User: What chemical problem does this site on a Poecilia C-type lectin domain-containing protein pose for a 94-residue helical minibinder?

Target: MEALLFITAAAGKINLCLRLSGVVSSPSSHEYRFVYEPMTWADAQSYCRRMNSDLATIATMEDVETLNKMAVMNNMVYTSYRTKVWTGLYRDGWKWSAGSRFSFSYWKSTEPNNNNGNEKCVLATFDALGKWEDWRCDVEKAFICSKFKPDKCNGWYK

Starting binder: SEKVQRSFLKAQNKSYEEFVEIVADLPEELQEFATDVWYEQEFKFLQRLAEINKIKDEKEREKEIKKLKKEMEKVFKELKKEYKKVVKEYKKQQ

This is the structural model for those sequences.
């Protein structure tokens, strides 16, 4: 019953979306999902891709702010007390897993440091305002999947 | 404690994967709305898990996580049933 009520309300929201589609206000162009089940970077990438997404791209400060609001740090610390999650960034001249162009960066002040020469994957650290650091890809961490939000009104204009 | 938390999180992810399959036949805009509703419920359970994770006594914490997991599984089972009905009704109207 609740799901039917919500789906019925969706038609009304789609109509409102058509009226507001010319208004600037989306804080992020990405839909993010935090996955608190820890995985290595490669396993996290595979998981996100199975769910028709990829490991998260973080392209703007608005994306950072969105992620800071979504993060539930007490669920990250259960495995290693860490407040860190995998992003899609990896060291191959700094590439995003999803293929987006690398330009925006939000490194912690001493990062990246490539400690021991094998830190090729990048974490966001939520006790440091979502700032980035490089890390070994083979450790299990919570992670973020993302995909571009579809234009909610696009299909209705046709 | 880690084992019990991981079990909770696996159950949540499994329910989400099943939900995605259930709503896959809906138009993209209805899938987005259904997903927003689903994420709101997930976030509520994650916040309750975060409060439980503040409990210092490991045995009490594990007991509360197991209780929360059972409640979450029941809620998502019912929500999946409702989405199946909605998808069936949508297909009838096509």

Reply: The target mixes acids (E31, E37, E140) and bases (R33, R50) with aromatic and oily side chains (Y36, Y47, M51). A binder must cover the oily patches without leaving charged groups buried and unpaired. Nothing here is measured: structures and outcomes alike are computed predictions.

User: Each round edits the working design, the best binder so far. What about Q5->V, L9->Q, E28->Q and A50->R?

Reply: Q5 touches the target's Y78, L9 its Y36, E37 and Y78, and E28 its P150, while A50 grazes its V72, N74 and N75. The set is predicted to be damaging and is dropped. With no reliable placement for the variant, the cause stays open.

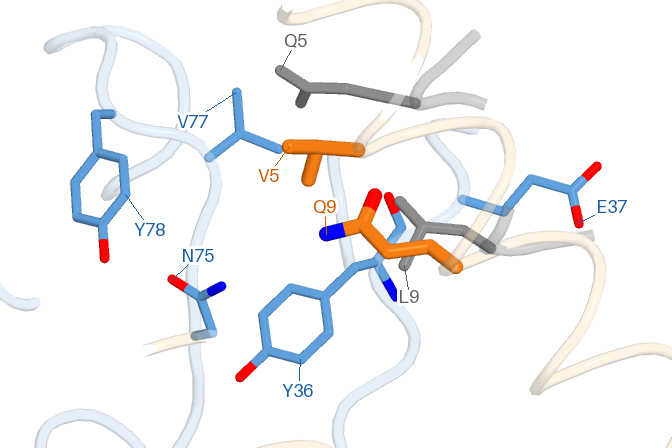
L9->Q and Q5->V near target Y36, E37 and Y78, with old side chains gray, new ones orange and target residues blue. Here and below, any dashes link polar atoms that lie close in one sampled model; some don't hold up in repeat predictions, and the text doesn't count them.

User: What does F43->N do on the second helix?

Reply: F43 rests on the target's V72. The replacement comes out ahead in the prediction and is kept. N43 has no steady partner, but the binder shifts: its N13 gains the target's Y47, and its E32 loses the target's K152. Removing the ring may let the helices settle better.

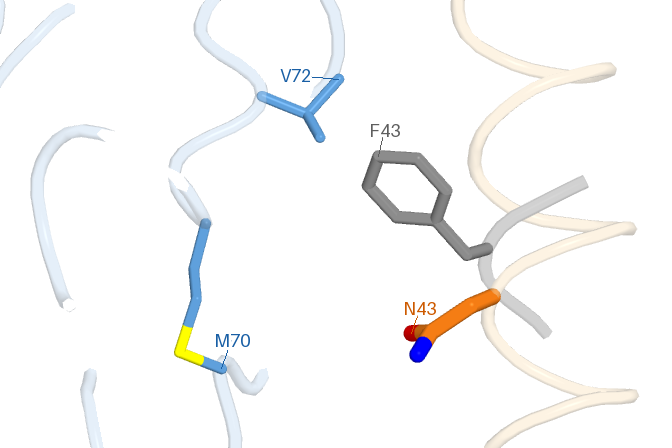
F43->N beside target M70 and V72.

User: And N13->T, E17->Q, L46->I and A50->E?

Reply: N13 hydrogen-bonds to the target's E37 and touches its Y47, and E17 lies on its Y47 and M51. L46 covers its Y36, and both L46 and A50 make backbone hydrogen bonds with its N75. The modelled interface deteriorates, so none is kept. In a shifted pose, T13 and I46 retain their partners, but Q17 loses Y47 and E50 trades its bond for contact with the target's V72 and N74. Either loss could contribute.

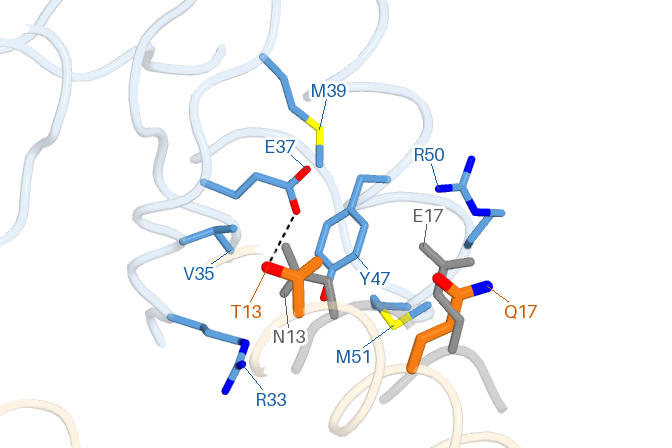
N13->T and E17->Q near target E37, Y47 and M51.

User: How do E2->V, R6->F, K10->N and L30->I fare?

Reply: E2 touches the target's Y78, R6 holds its P38 and E140, and K10 pairs with its E37; L30 has no steady partner. This variant falls far behind in the prediction and is discarded. It cannot be placed reliably, though removing two bases that face acids is a plausible cause.

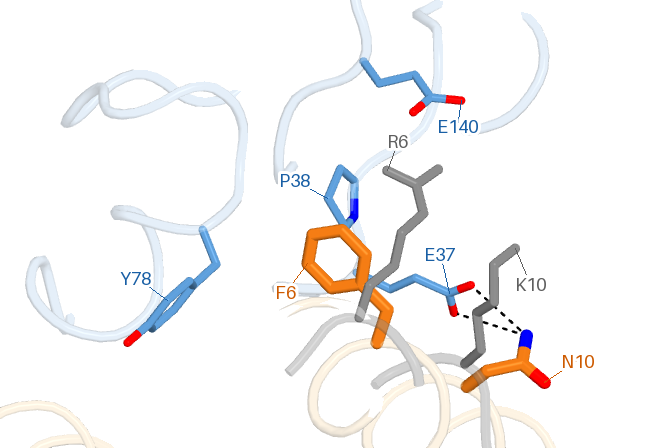
R6->F and K10->N near target E37, P38 and E140.

User: What about N13->F alone?

Reply: N13 still bonds to the target's E37 and touches its Y47. The replacement is predicted to be severely damaging and is dropped. No dependable pose emerges; a rigid, bulky ring may not fit where the small amide sits.

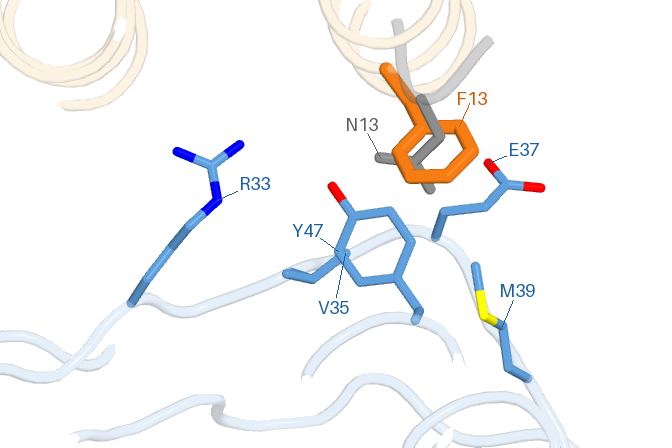
N13->F among target V35, E37 and Y47.

User: And N13->M with Y83->I?

Reply: N13 has those same partners, while Y83, on the third helix, has no steady one. The modelled interface improves, and both are kept. M13 lies across the target's V35, E37 and Y47, and I83 reaches its I14. Binder R6 switches its salt bridge from E140 to E37, and K10 loses its own. Flexible methionine may fit where a ring cannot, but either replacement could supply the gain.

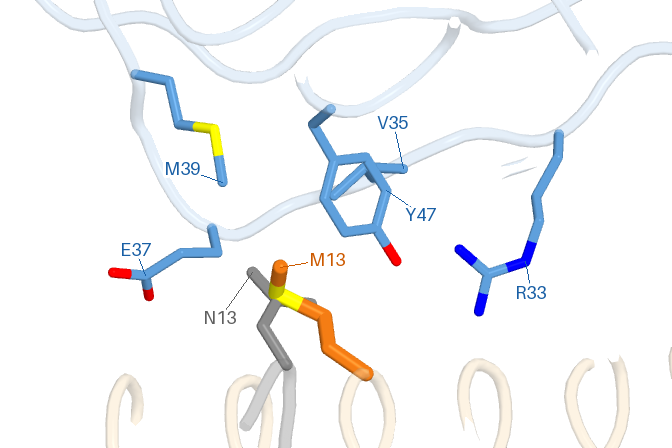
N13->M among target V35, E37 and Y47.

User: What follows from Y16->M, Y39->M, Q41->H and L46->K?

Reply: Y16 touches the target's R33 and M51, Y39 its E31 and R33, Q41 its F6, and L46 its Y36 and N75. The prediction puts this set far behind, so it is dropped. Without a trustworthy pose, blame is uncertain, though lysine may be costly to bury against Y36.

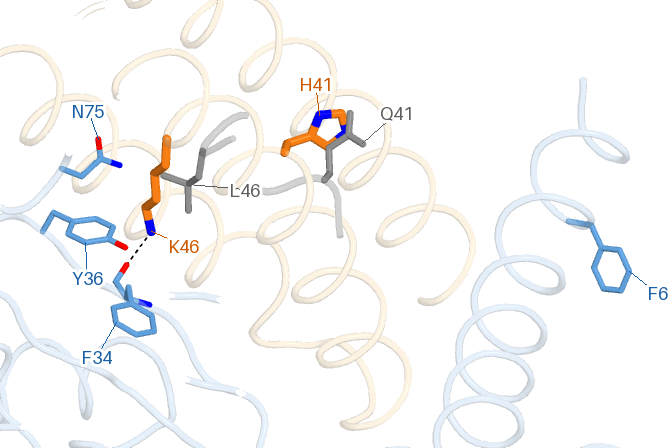
L46->K and Q41->H near target F6, Y36 and N75.

User: And Y16->K by itself?

Reply: Y16 spans the target's R33 and M51. The modelled interface deteriorates sharply, and tyrosine stays. K16 retains only M51, and the binder shifts. Despite new salt bridges from R6 and E17, its E42 loses the one to the target's R33. Lysine near that arginine may be unfavorable in these surroundings.

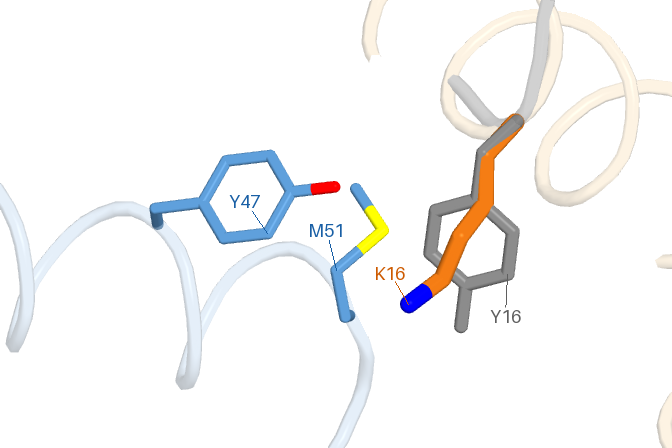
Y16->K near target Y47 and M51, with the old binder laid onto the new pose.

User: How about L9->I, M13->R, L46->I and E78->M?

Reply: L9 and L46 both touch the target's Y36, with L46 also bonding to its N75. M13 covers its V35, E37 and Y47, and E78 meets its I7. The combination is predicted to be strongly damaging and is discarded. No convincing pose forms, so contacts cannot explain why.

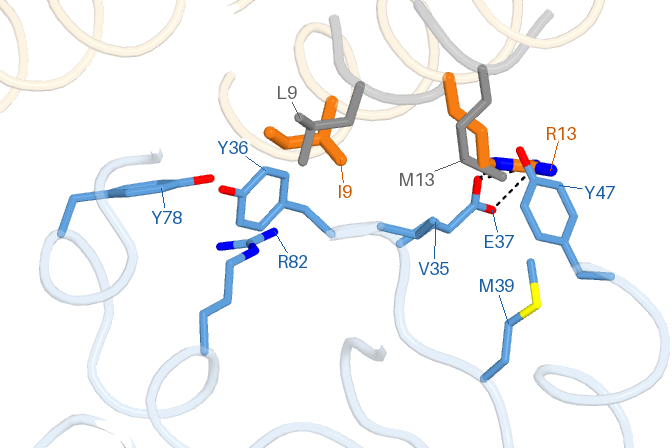
M13->R and L9->I near target Y36, E37 and Y47.

User: What about K10->R, M13->N, Y16->K and Y39->E?

Reply: K10 touches the target's E37, M13 its V35, E37 and Y47, Y16 its R33 and M51, and Y39 its E31 and R33. Together the replacements are predicted to be advantageous, and all enter the working design. R10 forms a salt bridge with E37, and N13 hydrogen-bonds to E37 and Y47. Binder R6 regains the target's E140, and E17 pairs with its R50.

These gains may outweigh two like-charge approaches, K16 to R33 and E39 to E31. E39 also touches R33, perhaps offsetting the lysine that is damaging alone, but no single replacement can take the credit.

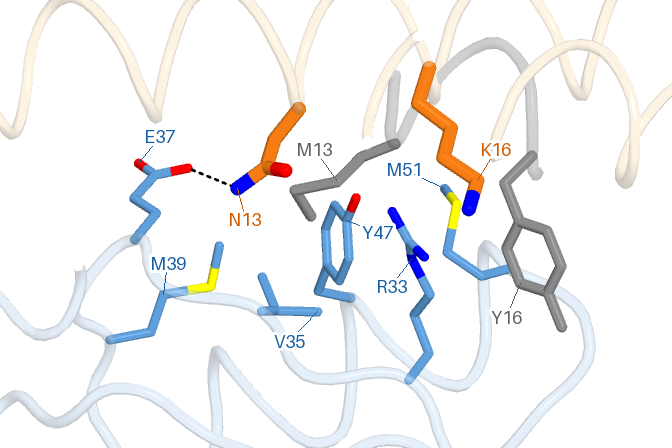
M13->N and Y16->K near target R33, E37, Y47 and M51.

User: What does E32->D change?

Reply: E32 only brushes the target's K147, K149 and K152. The replacement is predicted to be tolerated, with no clear gain, so E32 stays. D32 forms a salt bridge with K147, perhaps too exposed to water to add much.

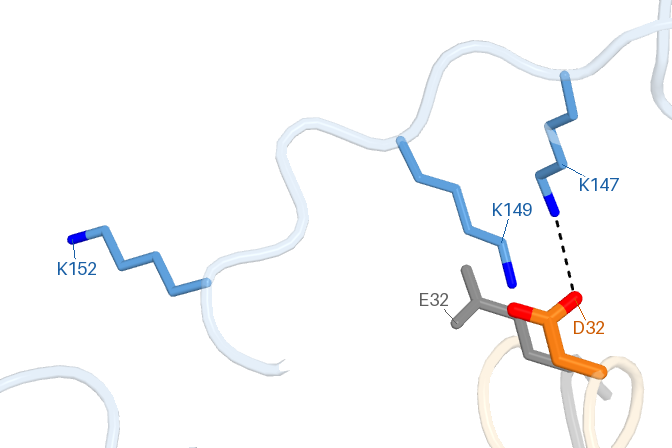
E32->D beside target K147, K149 and K152.

User: And L9->A, R10->H, E42->R and L46->F?

Reply: L9 touches the target's Y36 and E37, and L46 its Y36 and N75. R10 pairs with its E37, and E42 with its R33. The variant comes out far behind in the prediction and is dropped. Its placement is unreliable, but turning an arginine's acidic partner into another arginine could cause repulsion.

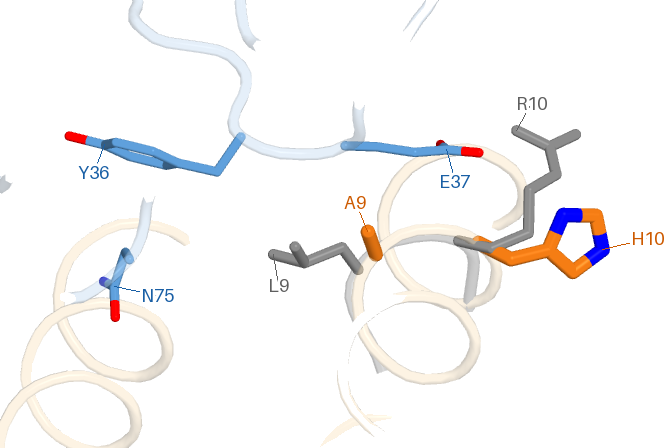
L9->A and R10->H near target Y36, E37 and N75, laid onto the earlier design's pose.

User: What happens with V20->G?

Reply: V20 sits against the target's M51. The modelled interface deteriorates greatly, so valine stays. G20 makes no steady contact. Glycine probably both uncovers the methionine and loosens the binder's helix.

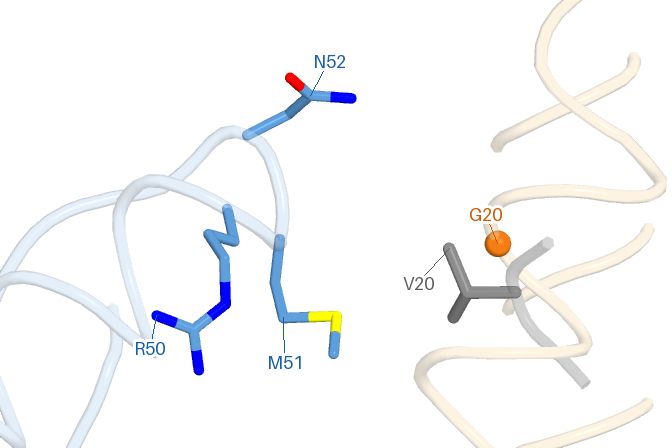
V20->G near target R50, M51 and N52.

User: What about E42->D with N43->Q?

Reply: E42 forms a salt bridge with the target's R33, and N43 by now hydrogen-bonds to it too. The pair is predicted to be highly damaging and is dropped. Both new residues lose R33, although binder E39 gains a salt bridge to it. With the chemical groups unchanged, side-chain length probably matters at one or both positions.

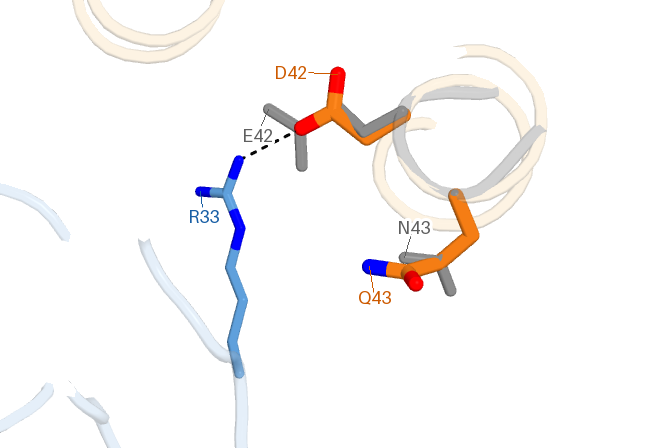
E42->D and N43->Q beside target R33, with the old binder laid onto the new pose.

User: And E29->Y?

Reply: E29 skims the target's I14 and K152. The variant comes out level in the prediction and is not adopted. Y29 rests on I14, while binder N53 loses its packing against the target's N74, so the changes may cancel.

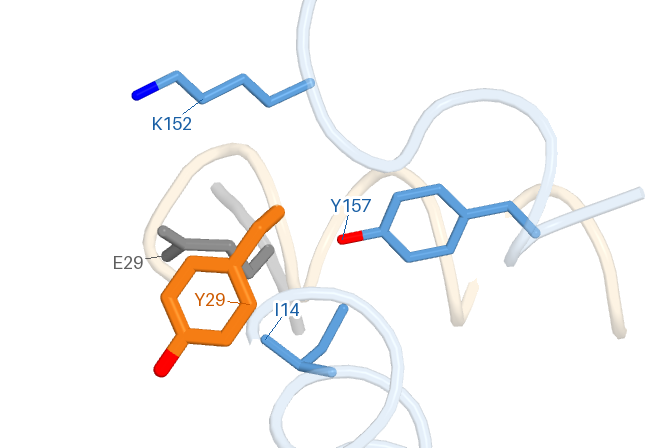
E29->Y near target I14, K152 and Y157.

User: How do L9->T and E32->M fare?

Reply: L9 lies on the target's Y36 and E37, and E32 lightly contacts its K147, K149 and K152. The prediction leaves this pair far behind, and it is discarded. No reliable pose results. Losing leucine's oily surface may be responsible, but so may losing an acid near three lysines.

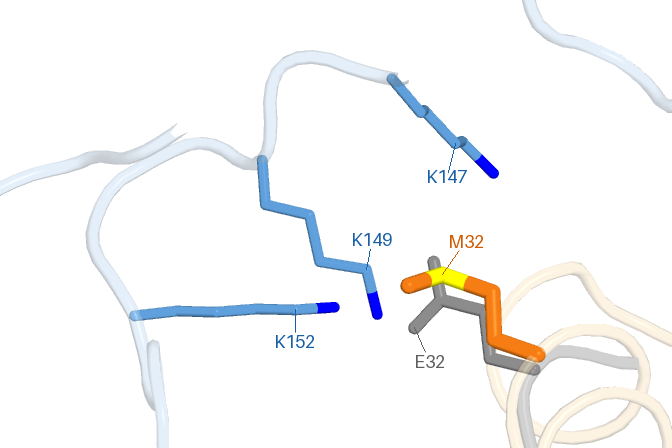
E32->M beside target K147, K149 and K152, laid onto the earlier design's pose.

User: Which design is best overall?

Reply: The one from round ten, predicted to be far better than the start, with a confidently modelled interface. It carries K10->R, Y16->K, Y39->E, F43->N and Y83->I, with position 13 back to asparagine.

Final binder: SEKVQRSFLRAQNKSKEEFVEIVADLPEELQEFATDVWEEQENKFLQRLAEINKIKDEKEREKEIKKLKKEMEKVFKELKKEIKKVVKEYKKQQ

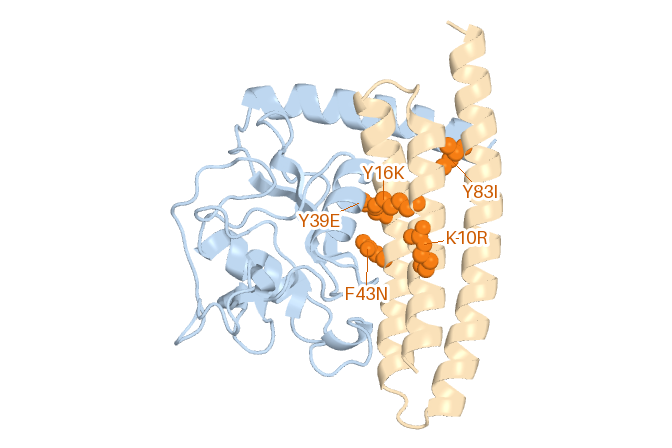
The whole final complex, with the target pale blue, the binder pale orange and side chains that differ from the start as orange spheres.

User: What does this target want from a binder?

Reply: The predictions favor bases at binder positions 6 and 10, facing the target's E140 and E37, and glutamate at 17, facing its R50. Binder E42 and N43 suit the target's R33, while N53 hydrogen-bonds to its N74 and N75. Position 13 accepts asparagine or, in one combination, methionine between the target's E37 and Y47.

They also favor oily cover: binder V20 on the target's M51, and L9 and L46 on its Y36. Every variant altering either leucine falls behind, though neither is changed alone. Extra contacts from positions 29 and 32 bring no clear predicted gain.

The predictions argue against phenylalanine at 13 or 43, glycine at 20, lysine at 16 without accompanying changes, and resizing the pair at 42 and 43.